Researcher: The target is the U6 snRNA-associated Sm-like protein LSm6: MSKRTNPTDFLKNIIGKPVLVKLNTGTDFRGILTMLDGFMNIALEHSEEYEGGVLKRKYGDAFIRGNNVLYLSAQKKV

The starting binder is an antibody Fv: VH: QVQLVQSGAEVKKPGASVKVSCKAFGYTFTDYYIHWVRQAPGQGLEWVGWINALTGKTNYAQKFQGRVTMTRDTSISTAYMELSRLRSDDTAVYYCARFPQLFERRAIWGQGTMVTVSS VL: DIQMTQSPSSVSASVGDRVTIACRASESIEDLLNWYQQRPGKAPQLLIYAADNLASGVPSRFSGSGSGTDFTLTINSLQPEDFATYYCQQSYSTPVTFGGGTKLEIK

Here is the predicted structure of the unmutated complex.
Amino acid sequence: MSKRTNPTDFLKNIIGKPVLVKLNTGTDFRGILTMLDGFMNIALEHSEEYEGGVLKRKYGDAFIRGNNVLYLSAQKKV
Amino acid sequence: QVQLVQSGAEVKKPGASVKVSCKAFGYTFTDYYIHWVRQAPGQGLEWVGWINALTGKTNYAQKFQGRVTMTRDTSISTAYMELSRLRSDDTAVYYCARFPQLFERRAIWGQGTMVTVSS
Amino acid sequence: DIQMTQSPSSVSASVGDRVTIACRASESIEDLLNWYQQRPGKAPQLLIYAADNLASGVPSRFSGSGSGTDFTLTINSLQPEDFATYYCQQSYSTPVTFGGGTKLEIK
């Protein structure tokens, strides 16, 4: 069986990469992760907001408070 | 298994209303939007609108604004679409769907609900 | 509103053929285009998302390409089960819009 990835190691490896941030309201943000802290506060570059899979707005630089975050996902290509 | 299950076929007279239900299984209903899409017999797909399952926020195509109401009941993981003042050109199969969201490799569609509007 | 124009409206082809279906947006939608397959009497099923990514479980004979305004769906070795209508759909803005569909018939 493969060992579980340490959450801290996962978070370090995704700085500078494209991520999805799902908010507690169900909206999604996509952007390049520039900062992530232990409270799930998140900074993104080239960020975009999606509602139901449809683009709503492009923000550029965005800061998302950790208490609004449901989860963070990194996907290399998509 | 993730799926959306819709209510059965409806036959309505012009001027009536119809309310179609869409029950979600196998996922956290409030994490996703539900889209509604219709298809008249032999025709293409037409977007009706969406509802945010958590907040109840809606977005309707302008063609349906004033005649469509989308709601949901989070306690039973069910979305609803009600279309009022029906006319014959509202005859269609009505689908609920969870569209592919970012990084997701799948979409989920209900089986469709035929609504027939005839005198 | 973003108009999606699909061509051809129908095509007849033989098993083993390569088929290409085009979709054009009235303005740039970047790569925010999905392709669906709809078999007769069934709900649409996702084939391609974000222009060129295969949806889960979709055979590799399907591929998508394009960005901006011009997109294509290609089936590289047509199989009998590929008899269906194909729709493109933009996810760039509301209202969400679909192409008019391409009906693929097997000779």

How does it sit?

Modeller: Every structure and binding outcome here is computed rather than measured. Numbering is sequential along each chain, not by an antibody scheme, and heavy or light marks a binder residue.

Heavy Y33, H35, W50 and K57 gather around target E51 and G52, where a strand runs into a loop. Heavy N52 and L54 meet target T25 in another loop, while heavy L102 and F103 in CDR-H3 cover target L20. Light L32, S91 and Y92 hold target L55.

Researcher: Take light Y92R with light S93F. Is predicted binding stronger or weaker?

Modeller: Much weaker, so the start remains the baseline. Arginine still rests against target L55, as tyrosine did, but brings a positive charge near target K58. Phenylalanine, like the serine before it, only grazes target V54. Repulsion is a plausible cause, though the mutations are not separated.

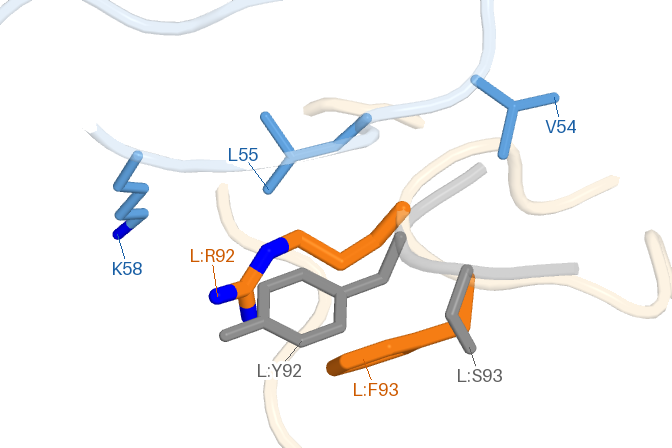
Light Y92R and S93F near target V54, L55 and K58, with old side chains gray, new ones orange and target residues blue. Throughout, dashed lines are the polar contacts of just the one model drawn; the text follows the consensus of the predictions, so the two can differ.

Researcher: Does heavy Y33K with light S93G weaken binding?

Modeller: Yes, severely, in the prediction. The tyrosine hydrogen-bonded to target E51 and lay against E51 and G52, whereas the serine was peripheral. The variant cannot be placed reliably, so its contacts are unknown. Lysine might seem suited to a glutamate, but it may be a poor substitute for a flat ring.

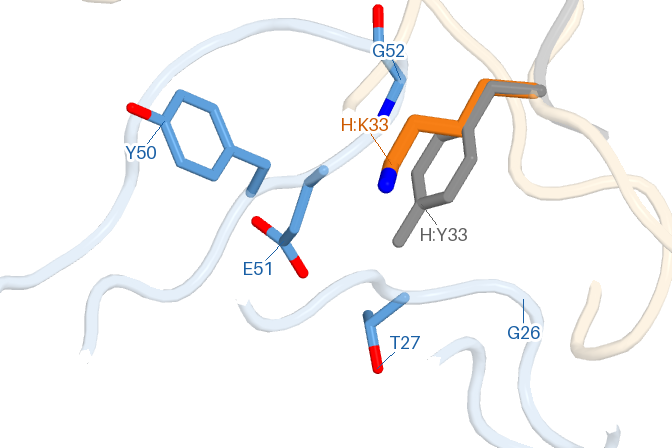
Heavy Y33K laid onto the earlier design's pose, near target Y50, E51 and G52.

Researcher: How does heavy N52D with heavy Q101T fare against the baseline?

Modeller: It is predicted to fare far worse. The asparagine hydrogen-bonded to the backbone of target T25, and the glutamine sat loosely by target K22 and D28. No dependable pose emerges for the variant, so its contacts cannot tell us which mutation is responsible.

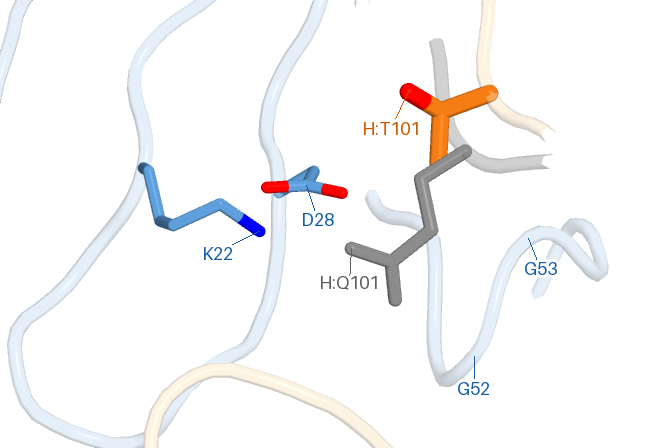
Heavy Q101T laid onto the earlier design's pose, near target K22, D28, G52 and G53.

Researcher: Do heavy L102Q and F103Y weaken or strengthen the association?

Modeller: Neither, as modelled, and the baseline stays. Both positions keep target L20, but heavy 102 loses target R30 and Y50, and heavy 103 loses target V19. More exactly, only the glutamine still presses on L20, while the tyrosine retains just target Q75. A new backbone hydrogen bond from heavy D31 to target K22 may offset the losses.

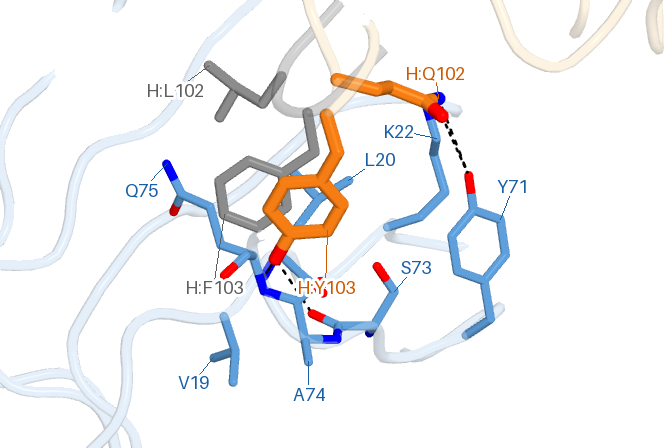
Heavy L102Q and F103Y with target V19, L20, K22 and Q75.

Researcher: What happens to affinity when heavy D31R is introduced?

Modeller: Predicted affinity rises, and this becomes the baseline. Aspartate hardly reached target K22, G26 and L70, whereas arginine lies against L70. Its longer side chain probably offers the leucine useful nonpolar surface, although the change of charge could also matter. The gain comes despite heavy F103 losing target V19 and Q75.

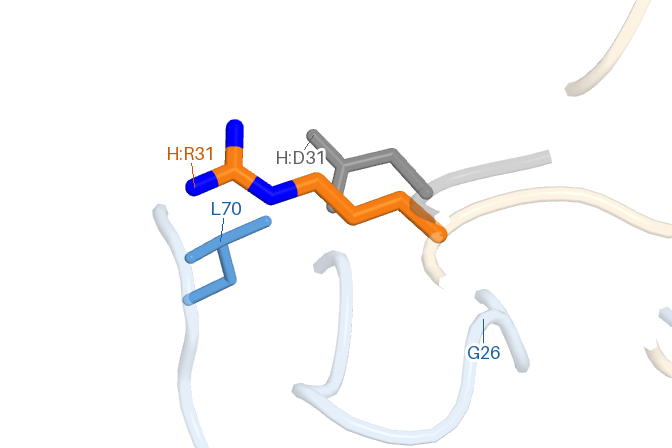
Heavy D31R with target G26 and L70.

Researcher: Stronger or weaker with light D31W and D52W?

Modeller: Weaker, by prediction. Light D31 formed a salt bridge with target K77, which tryptophan cannot replace. Light W31 merely brushes target R30 and Y50, and light W52 exchanges a faint touch on target K77 for one on V78. The variant seems to surrender a charge pair without burying either ring.

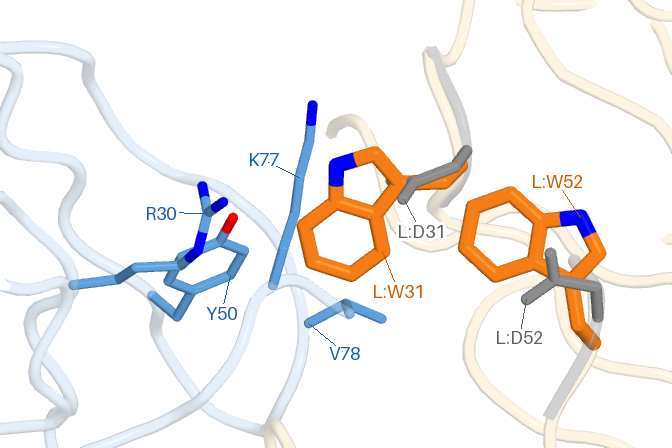
Light D31W and D52W with target R30, Y50, K77 and V78.

Researcher: Does heavy Q101I weaken binding?

Modeller: No, computed binding looks unaffected, and glutamine stays. It hydrogen-bonds to target D28 and lies against G52, while isoleucine leans on target L20 and D28. Heavy R31 and F103 also pick up contacts. This looks like an even trade of polar bonding for packing.

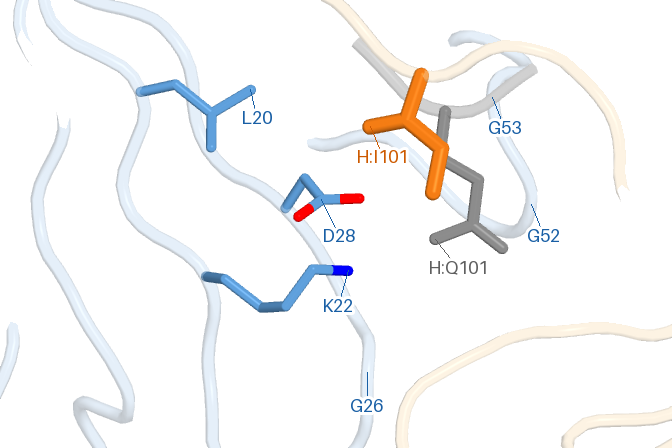
Heavy Q101I with target L20, K22, D28 and G52.

Researcher: How does the trial with heavy H35Q and F99Q fare?

Modeller: Far worse, in the prediction. Histidine hydrogen-bonded to the backbone of target G52, which phenylalanine skimmed. Neither glutamine keeps a lasting contact. Heavy Y32 now meets target K22 and light S91 meets target V54, but these apparently cannot replace the lost bond or whatever support the rings gave the binding site.

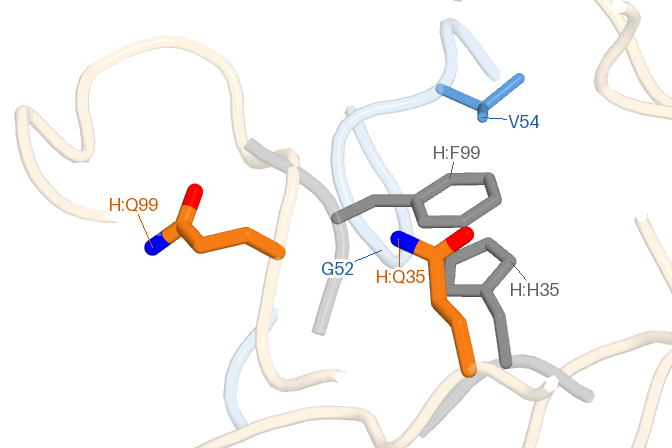
Heavy H35Q and F99Q with target G52 and V54.

Researcher: Does heavy Q101E with light N53D weaken or strengthen the association?

Modeller: It strengthens the modelled association, and both mutations join the baseline. Glutamate keeps the contact with target G52 and replaces the hydrogen bond to target D28 with a salt bridge to K22. That bridge may outweigh the nearby negative charge of D28 and the loss of heavy R31's contact with target L70. Light N53 scarcely reached target K77, and the aspartate has no stable partner here, but this trial cannot divide the credit.

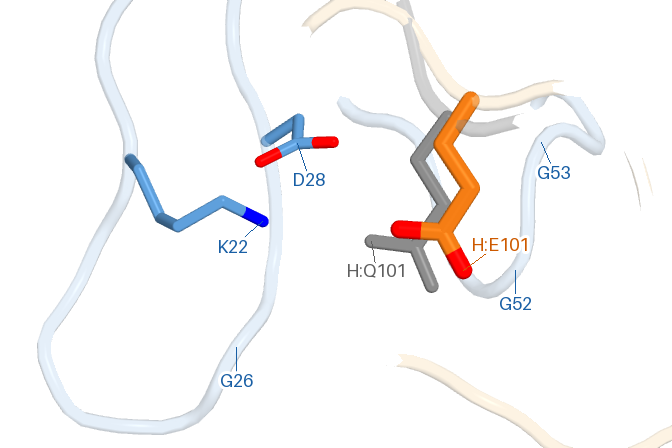
Heavy Q101E with target K22, D28 and G52.

Researcher: What happens to affinity with heavy Y33A and F103Y?

Modeller: Predicted affinity falls sharply. Alanine is too short to cover target E51 and G52 as the ring did. Heavy F103 by now spans target L20, V21, K22, D28 and Y71, and tyrosine keeps only L20. Heavy N52 also shifts its hydrogen bond from target T25 to E51. Both mutations could contribute.

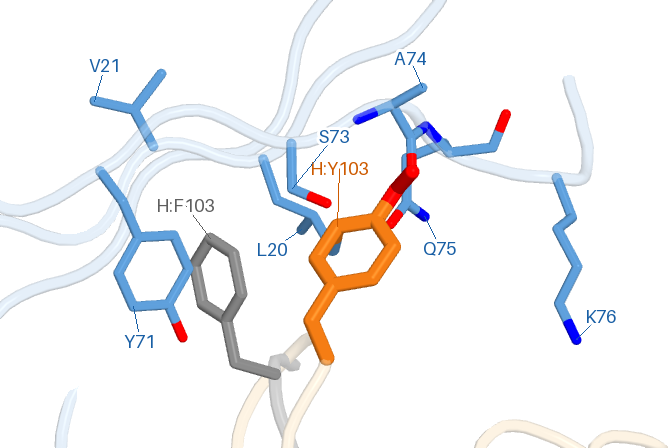
Heavy F103Y with target L20, V21, Y71 and S73.

Researcher: Which word fits binding with heavy L54K, stronger or weaker?

Modeller: Neither; it is predicted to be about equal, so the baseline stands. Lysine rests on target T25 as leucine did, presumably through its hydrocarbon stem. Heavy R31 regains target L70, with no evident benefit.

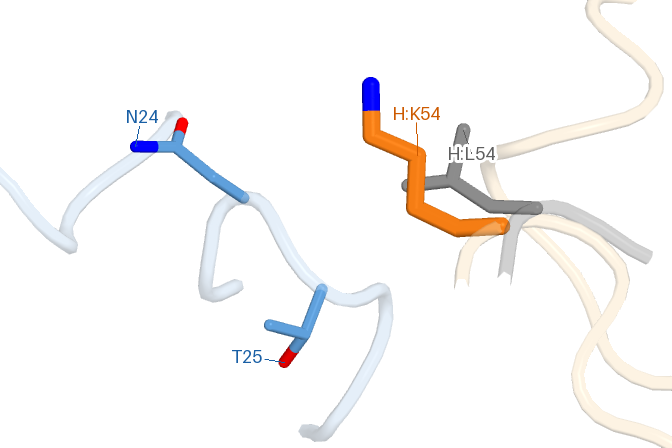
Heavy L54K with target N24 and T25.

Researcher: Does light S93R weaken binding?

Modeller: No, modelled binding looks unchanged, and serine stays. Either side chain only skirts target V54 and L55, so the added length and charge seem to find no use.

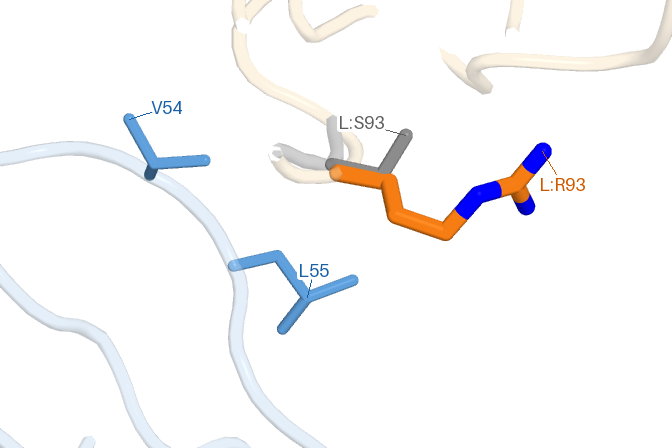
Light S93R with target V54 and L55.

Researcher: How does heavy R31Y with heavy N52S fare?

Modeller: About equally, by prediction, and neither is kept. Where arginine was only just touching target K22, tyrosine makes a backbone hydrogen bond to it and settles against target L70 and Y71. Serine, shorter than asparagine, loses the bond to the backbone of target T25. A gain and a loss may be cancelling.

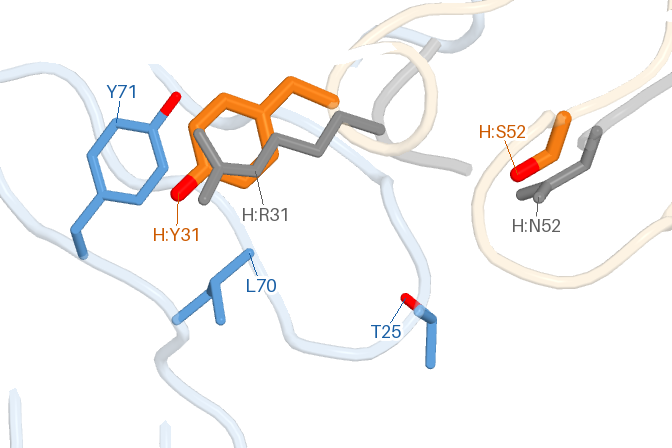
Heavy R31Y and N52S with target T25, L70 and Y71.

Researcher: Do heavy H35S and N52R weaken or strengthen the association?

Modeller: They greatly weaken the computed association. Arginine keeps the bond to the backbone of target T25 and adds further contact with that residue. But serine loses histidine's bond to target G52, heavy K57 loses its salt bridge with target E51, and heavy T55 leaves T25. Arginine's extra grip apparently cannot compensate for disruption around target E51 and G52.

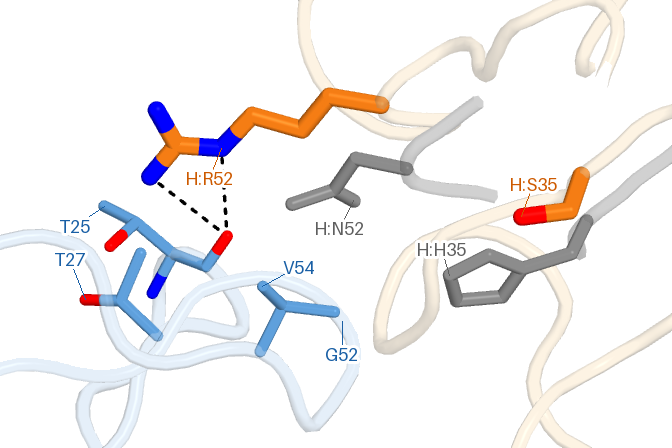
Heavy H35S and N52R with target T25, T27, G52 and V54.

Researcher: What happens to affinity when heavy E101Q and light E30S are introduced?

Modeller: Affinity is predicted to fall. Glutamine still meets target G52 but gives up the salt bridge to K22, and serine gives up the one to target K58. Each glutamate also sat near a target acid, D28 and E48 respectively, so the bridges together seem worth more than relief from that repulsion.

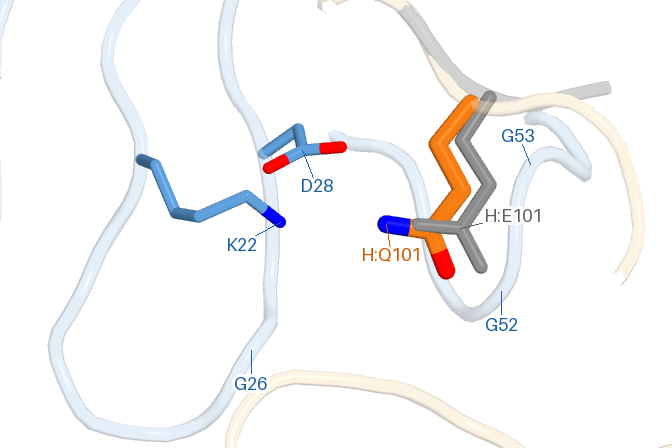
Heavy E101Q with target K22, D28 and G52.

Researcher: Is binding stronger or weaker with heavy R31W and Y33L?

Modeller: Far weaker, as predicted. Arginine had only a slight touch on target K22, while tyrosine covered target E51 and G52. The variant's placement is too uncertain to give new contacts. Every replacement of heavy Y33 has accompanied a large drop, which suggests the ring matters, though it never changes alone.

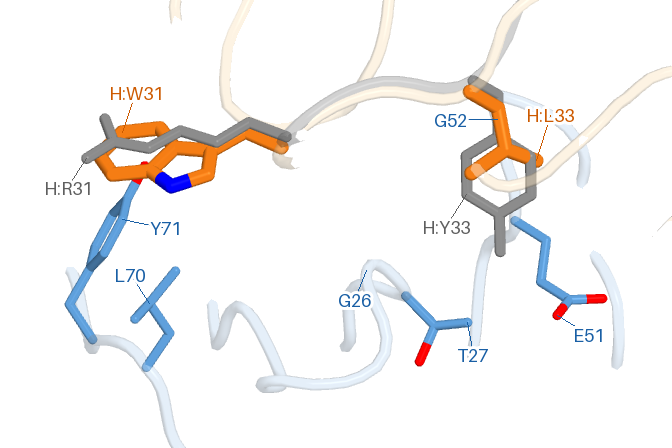
Heavy R31W and Y33L with target E51, G52, L70 and Y71.

Researcher: Does heavy L54K with heavy P100R weaken binding?

Modeller: No, it strengthens predicted binding, and both enter the baseline. Lysine again takes leucine's place on target T25. Since it made no difference alone, the gain points to P100R or to the combination. Yet arginine, like proline, only grazes target G53, so its own contacts do not explain the result. Heavy R31 regains target L70, and heavy L102 gains a backbone hydrogen bond to target D28. Perhaps removing proline lets CDR-H3 settle better.

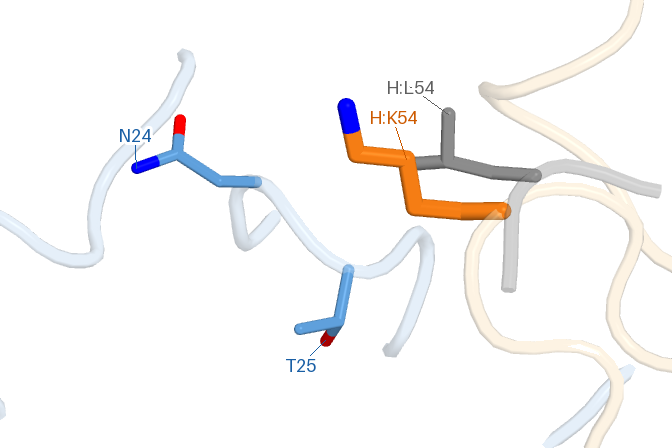
Heavy L54K beside target N24 and T25.

Researcher: How does heavy E101Q with heavy F103I fare against the baseline?

Modeller: It fares worse in the prediction. Glutamine again forfeits the salt bridge to target K22. Isoleucine keeps target L20 and Y71 but lacks the ring's reach to V21, K22, D28 and S73, and heavy L102 loses its backbone bond to target D28. Lost charge and lost surface may both count.

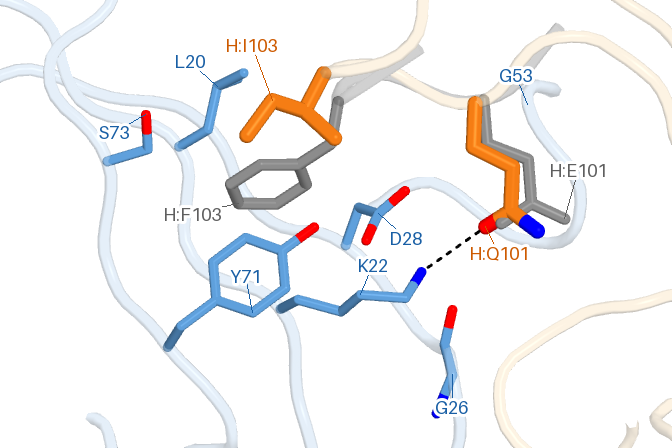
Heavy E101Q and F103I with target L20, K22, D28, Y71 and S73.

Researcher: Which design is best overall?

Modeller: The one carrying heavy D31R, L54K, P100R and Q101E with light N53D. It is predicted to bind far better than the start, with a confidently modelled interface in which light D53 now forms a salt bridge with target K77.

Its sequence is: VH: QVQLVQSGAEVKKPGASVKVSCKAFGYTFTRYYIHWVRQAPGQGLEWVGWINAKTGKTNYAQKFQGRVTMTRDTSISTAYMELSRLRSDDTAVYYCARFRELFERRAIWGQGTMVTVSS VL: DIQMTQSPSSVSASVGDRVTIACRASESIEDLLNWYQQRPGKAPQLLIYAADDLASGVPSRFSGSGSGTDFTLTINSLQPEDFATYYCQQSYSTPVTFGGGTKLEIK

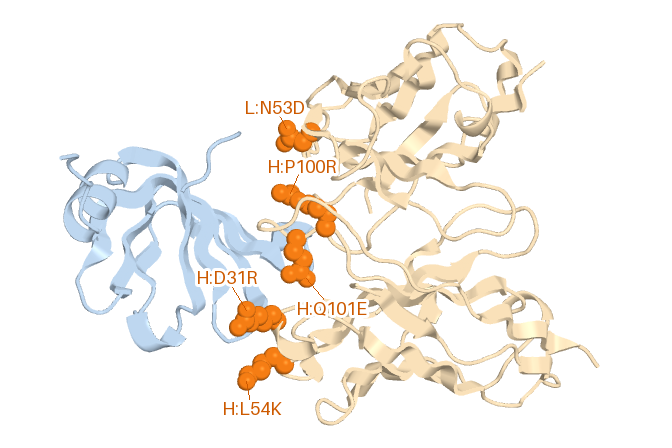
The whole final complex, with the target pale blue, the binder pale orange and side chains that differ from the start as orange spheres.

Researcher: What does this target want from a binder?

Modeller: The predictions favor tyrosine at heavy 33 over target E51 and G52, with histidine at heavy 35 bonding to the G52 backbone. Around target L20 they favor hydrophobic cover, supplied by heavy L102 and the broad ring of F103. Heavy 31 does better with arginine, which can reach target L70, than with aspartate. Arginine is also preferred to proline at heavy 100, at least alongside heavy K54.

They favor acids facing the target's lysines, notably heavy E101 at K22, light E30 at K58 and a light-chain aspartate near K77, along with an uncharged ring at light 92 on target L55. Heavy 54 and light 93 appear more forgiving.

The predictions discourage replacing heavy Y33 or H35, putting a positive charge beside target K58, and trading salt bridges for bulk that finds nothing to rest on. Most of these preferences come from paired mutations, so they are less certain for any single residue than for the pairs.